User: The target is a YlxR domain-containing protein: MRTCVGCRVRAADSELLRVVLVGGDVVPDPRRRMPGRGAWLHPDERCLAKAEKRRAFPRALRAGGAVGVDALRAVLAGGADTGGGIGAGSSRAVEGNRKQVDPS
The starting binder is a nanobody: EVQLVESGGGVVQPGRSLRLSCAASGFTSGRSTSHWVRQAPGKGLEWIGLIYDKGKTYYNPSLKSLVTISRDDSTNTLYLQMNSLRAEDTAIYYCAKIVIYRDSSGRRIYSLYWGKGTLVTVSS

Backbone model:
Amino acid sequence: MRTCVGCRVRAADSELLRVVLVGGDVVPDPRRRMPGRGAWLHPDERCLAKAEKRRAFPRALRAGGAVGVDALRAVLAGGADTGGGIGAGSSRAVEGNRKQVDPS
Amino acid sequence: EVQLVESGGGVVQPGRSLRLSCAASGFTSGRSTSHWVRQAPGKGLEWIGLIYDKGKTYYNPSLKSLVTISRDDSTNTLYLQMNSLRAEDTAIYYCAKIVIYRDSSGRRIYSLYWGKGTLVTVSS
């Protein structure tokens, strides 16, 4: 179980997107393999907005100052109405149920 | 049957340029973010950057001057142009797509798709 830094609700790891800091920007780490301190967020713009309002990312990611979220916002905005290769149901990105050449 | 297939890897000399391709198939419409990541031997994944559906790009600042991500929507192909390659750029390069959608209860969830990778070796 992990806590969403936006809404502060505990959820299963499979329901949350891990994010990390890369050069002052918050980016998704859906395979959970990127180095550094991570935070967990529902893949929902509302949780992103809550995290921004509370300035949760600098604290959770141990940043020295303000962080950029535009890349993460682009990821979260892109999925509302997709027909390409999407199954209905729960998130599968971190379950190792994809065609991968990399251990997960 | 969604597939992402990277190509264009190989052995190149330091200082040279290389363009990698990622062919996407099985997607019926493409509202997703497309990413390049890489993994050097013995290291964790390093995020290179992404391209959004309207063509806007975001890059890892440490790589921004060395790489360019582009997309050809008519062929569903993602590209990574790499310049001035160095030995530390030796890695397996992966393309990936993150798709966010709603389940039947209205909850936002995501799927991750990625390919098998293509090896780039920078060696003299």
Where do they meet?

Advisor: All structures and binding effects here are computed predictions, not measurements. The binder's CDR1 and CDR2 face the target helix around A71 to V75, its framework meets target V22, V27, R33 and M34, and its CDR3 reaches target L17, P30 and P43. Numbering is sequential along each chain, not by an antibody scheme.

User: Estimate whether Y to N at binder position 58 improves, impairs or maintains binding.

Advisor: It likely impairs binding severely. In CDR2, Y58 rests against target D70, A71 and A74, whereas the N58 variant cannot be placed reliably. A small amide probably cannot cover the helix as the ring does. The starting design remains the current lead.

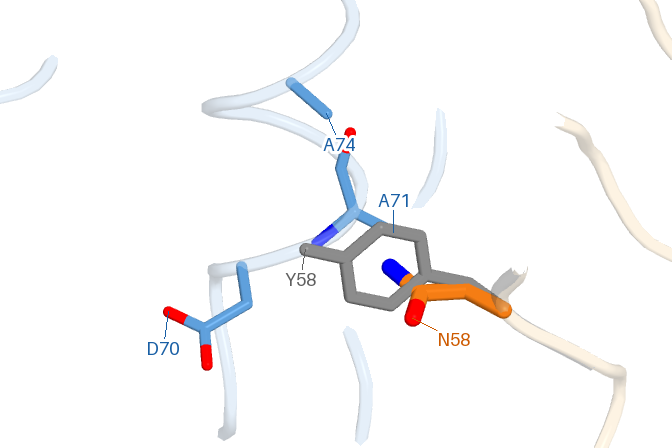
Y to N at position 58, overlaid on the earlier pose, with the old side chain gray, the new one orange and target D70, A71 and A74 blue. In every panel, a dashed line is a polar contact in that particular model; the text follows the consensus of the predictions, so the two can differ.

User: Is the variant with Y to F at position 110 a better binder than the current lead?

Advisor: Yes, it is predicted to be better. In CDR3, Y110 hydrogen-bonds to the target's L16 backbone and contacts L17, P43 and S91. F110 lies along target S14 to L17 and P43. As the pose shifts, binder Y94 and A96 meet target R31 and P30, while binder R107 loses its salt bridge to target E15. Ring packing seems to matter more than the hydroxyl. This variant becomes the current lead.

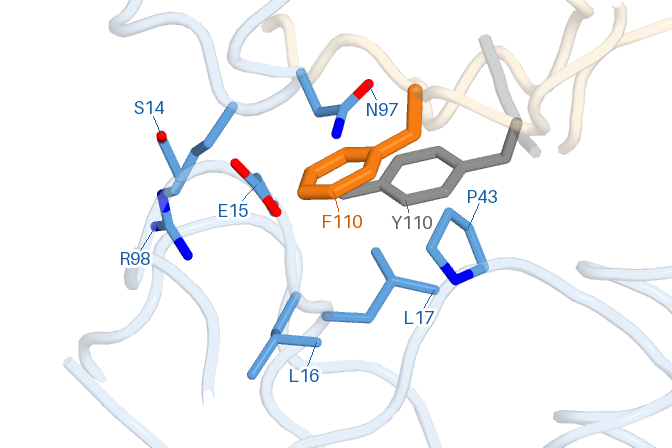
Y to F at position 110, with target S14 to L17 and P43.

User: Explain briefly how R to H at position 108 changes binding.

Advisor: It leaves predicted binding about as is. Both CDR3 residues contact target P43 and D44. A hydrogen bond to the target's L76 backbone gives way to one with D44, perhaps an even trade. The lead keeps R108.

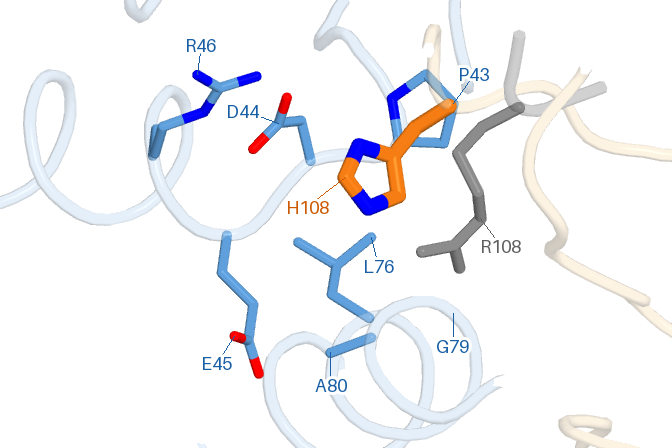
R to H at position 108, with target P43, D44 and L76.

User: What is your best estimate: does Y to D at position 101 strengthen, weaken or preserve binding?

Advisor: It weakens it greatly, by this estimate. Y101 has no stable target contact in the current lead, yet the variant has no dependable pose. Contacts do not explain this, though the ring might support CDR3's shape. Y101 stays.

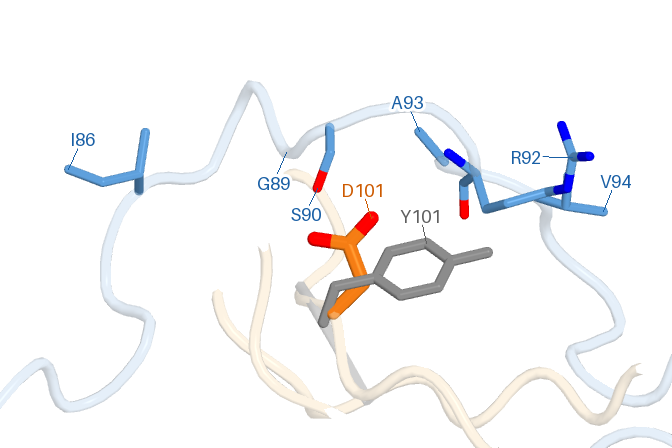
Y to D at position 101, overlaid on the earlier pose, with target G89, S90 and R92.

User: Does I to Y at position 100 strengthen or weaken the complex?

Advisor: It weakens the modelled complex sharply. I100 in CDR3 nestles against target P43 and V75, and with tyrosine no convincing arrangement emerges. The ring may be too bulky for this nonpolar spot, so I100 is retained.

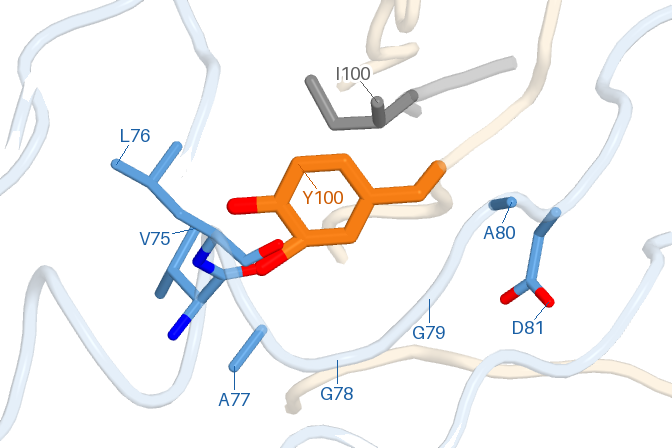
I to Y at position 100, with target V75 to D81.

User: Does binding survive Y to D at position 52 intact?

Advisor: Yes, and it is predicted to improve. Y52 in CDR2 leans on target A74, which D52 only grazes. Reduced contact does not explain a gain, but the pose shifts, and a shorter side chain may let the binder settle more comfortably. D52 joins F110 in the current lead.

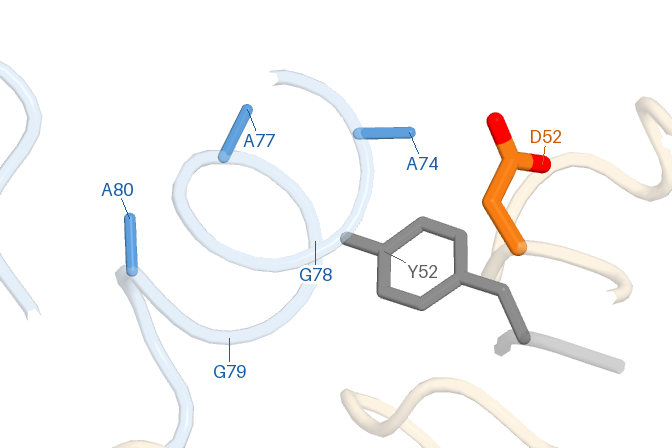
Y to D at position 52, with target A74, A77 and G78.

User: Estimate whether R to E at binder position 31 improves, impairs or maintains binding.

Advisor: It likely maintains binding. This CDR1 residue switches from target T82 to R92. In the shifted pose, binder R107 regains its salt bridge to target E15, and binder Y113 and W114 meet target V94 and Q100. These additions bring no clear benefit, and the mutation is set aside.

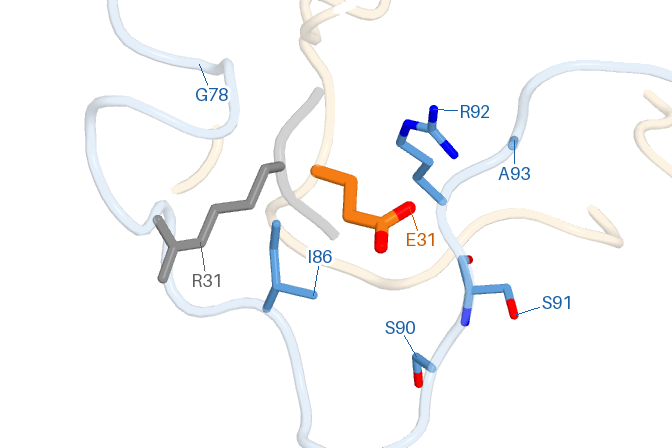
R to E at position 31, the old binder overlaid on the new pose, with target G78, I86 and R92.

User: Does Y to F at position 113 make a better binder than the current lead?

Advisor: No, they are predicted to be on par. Y113 in CDR3 brushes target G96 and N97, and F113 brushes target V94. With such light contact, the hydroxyl seems to matter little. The lead keeps Y113.

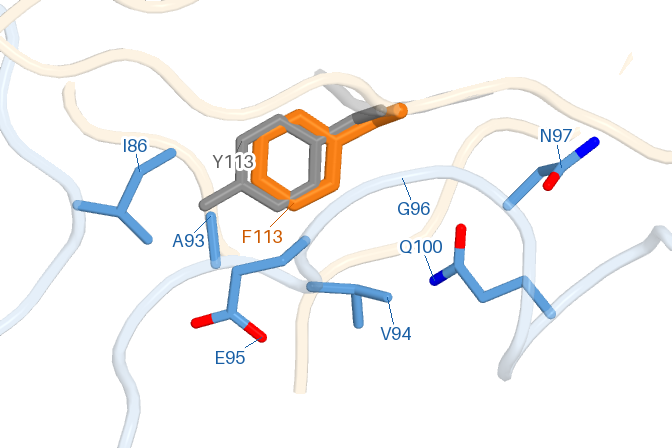
Y to F at position 113, with target V94, G96 and N97.

User: How does I to E at position 100 change binding?

Advisor: It erodes predicted binding. I100 now contacts target P43, V75, L76 and G79, while E100 holds no lasting contact and the binder sits differently. Burying a charge here is probably costly. Together with the tyrosine variant, this suggests a preference for a medium-sized hydrophobic residue. I100 stays.

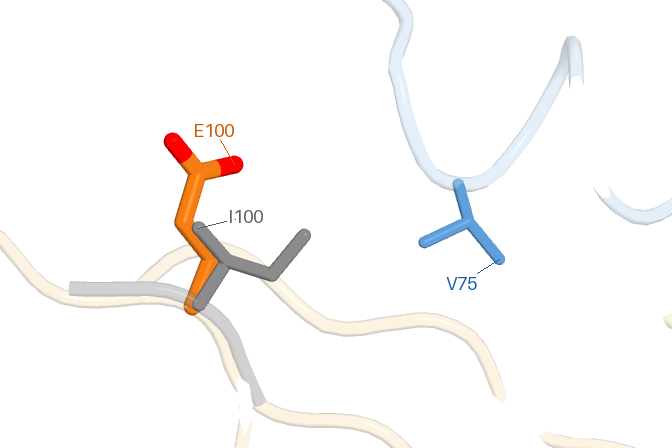
I to E at position 100, the old binder overlaid on the new pose, with target V75.

User: Would you estimate that D to P at position 53 strengthens, weakens or preserves binding?

Advisor: It preserves it, by this estimate. D53 in CDR2 skims target G78, and proline sits more snugly against it. Glycine offers little surface, which may be why that adds so little. The lead is unchanged.

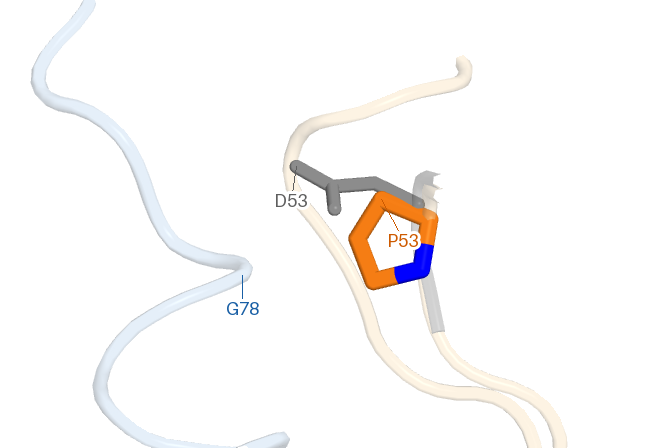
D to P at position 53, with target G78.

User: Does Y to N at position 58, now made on the current lead, strengthen or weaken the complex?

Advisor: It is predicted to weaken it greatly. Binder Y58 still covers target D70, A71 and A74, and asparagine again leaves no trustworthy pose. The ring appears important in both backgrounds and is kept.

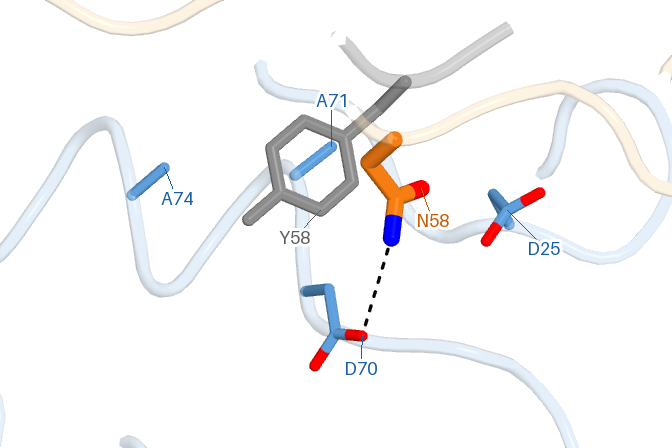
Y to N at position 58, with target D25, D70, A71 and A74.

User: Does binding survive F to R at position 110 intact?

Advisor: No, computed binding falls steeply. Binder F110 fits against target S14 to L17 and P43, while the arginine variant has no reliable placement. Both tyrosine and phenylalanine are accommodated, so this patch seems to prefer an aromatic ring to a flexible, charged chain. F110 remains.

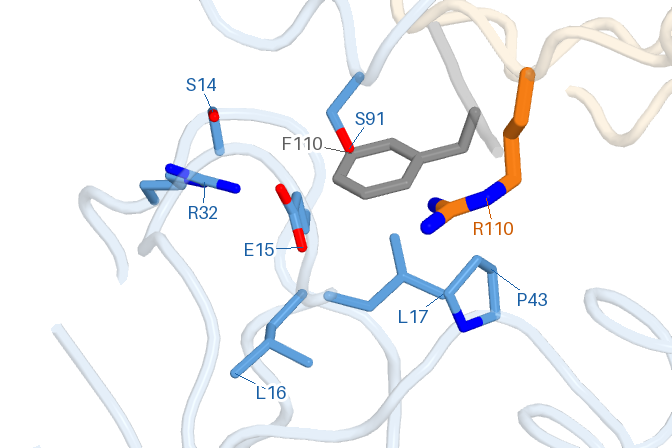
F to R at position 110, overlaid on the earlier pose, with target S14 to L17, R32 and P43.

User: Estimate whether L to D at position 112 improves, impairs or maintains binding.

Advisor: It likely improves binding. L112 in CDR3 contacts target P30 and A93, and D112 keeps only P30. The pose shifts: binder H35 and V37 meet target P28 and M34, and binder L45 forms a backbone-to-backbone hydrogen bond with target R33. Meanwhile, binder L45 and Y94 leave target R31, and binder A96 leaves target P30. The gain may come from this reseating more than from aspartate's own contact. D112 enters the current lead.

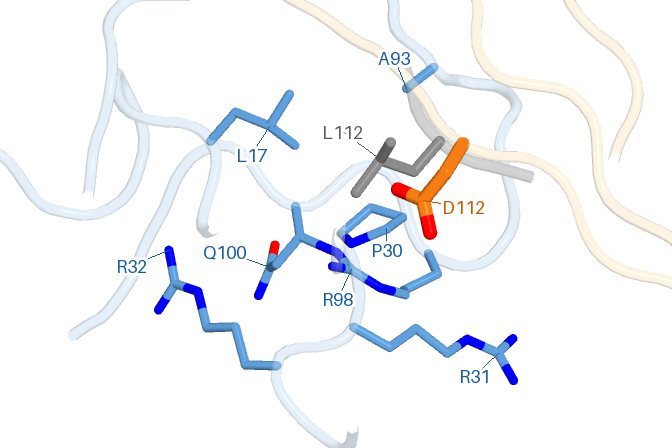
L to D at position 112, with target P30, R31 and A93.

User: Is the variant with Y to R at position 59 a better binder than the current lead?

Advisor: No, their predicted binding is similar. Y59 in CDR2 hardly reaches target D25, and R59 has no consistent partner, suggesting a peripheral position. Binder D112 gains a salt bridge with target R31, without evident benefit. Y59 stays.

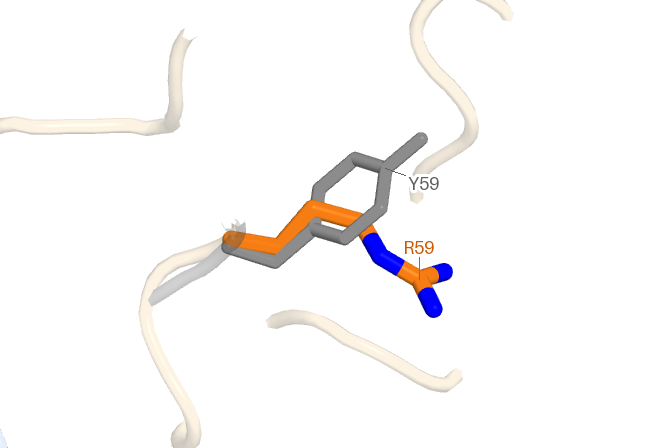
Y to R at position 59, with no target residue near enough to draw.

User: Explain briefly how T to G at position 28 changes binding.

Advisor: Expected binding stays about the same. T28 in CDR1 grazes target I86, and G28 grazes target G85 and I86, so there is probably little packing to lose. The mutation is not carried forward.

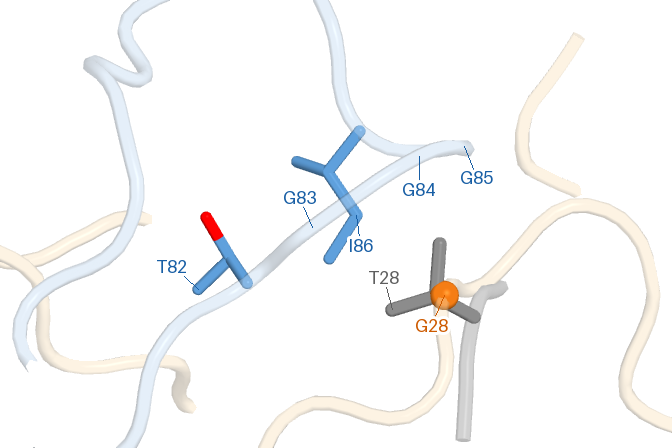
T to G at position 28, with target T82 to I86.

User: By your best estimate, does T to M at position 33 strengthen, weaken or preserve binding?

Advisor: It weakens it greatly, by this estimate. T33 in CDR1 sits against target V75, and M33 also reaches A74 and G78. The shifted pose adds binder P61 against target V22, a hydrogen bond from binder R108 to the target's P43 backbone, and a salt bridge from binder D112 to target R31. However, binder H35 and V37 lose target P28 and M34, and binder L45 loses its backbone bond to target R33. The longer side chain may lever those contacts apart. T33 stays.

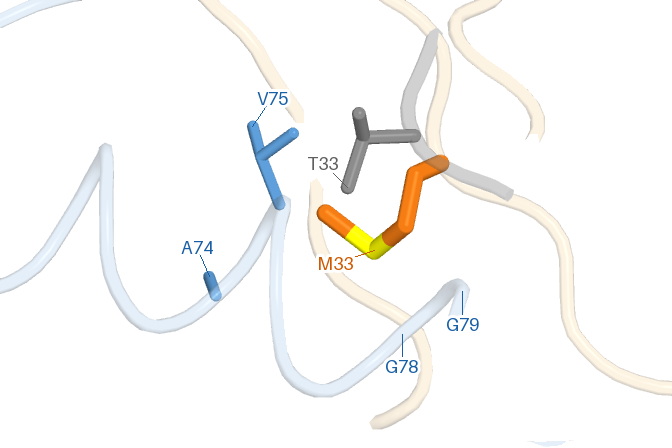
T to M at position 33, with target A74, V75, G78 and G79.

User: Which design ranks best overall?

Advisor: The variant combining Y to D at position 52, Y to F at position 110 and L to D at position 112 is predicted to bind far better than the start, with a confidently modelled interface. Its sequence is: EVQLVESGGGVVQPGRSLRLSCAASGFTSGRSTSHWVRQAPGKGLEWIGLIDDKGKTYYNPSLKSLVTISRDDSTNTLYLQMNSLRAEDTAIYYCAKIVIYRDSSGRRIFSDYWGKGTLVTVSS

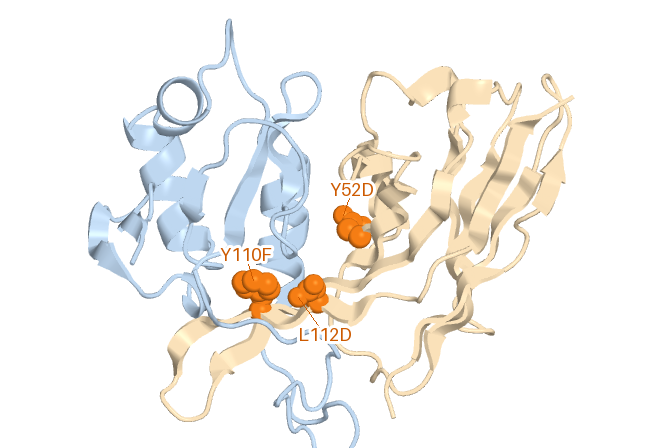
The whole final complex, with the target pale blue, the binder pale orange and side chains that differ from the start as orange spheres.

User: What does this target want from a binder?

Advisor: The predictions favor tyrosine at binder position 58 across target D70, A71 and A74, a compact residue like threonine at 33 against target V75, a medium-sized hydrophobe like isoleucine at 100 by target L76 and G79, and phenylalanine at 110 against target L17, P30 and P43. They also favor aspartate at 52 and 112, possibly for how the binder then sits, and tyrosine at 101, for reasons the contacts leave unclear.

In the best modelled pose, the binder's framework residues V37, Q39, L45 and W47 engage the target around R33 and M34, though no mutation tests them directly. The substitutions at binder positions 28, 31, 53, 59, 108 and 113 make little predicted difference. The predictions argue against replacing the rings at 58 or 101 with small polar residues, adding bulk at 33 or 100, and placing glutamate at 100 or arginine at 110.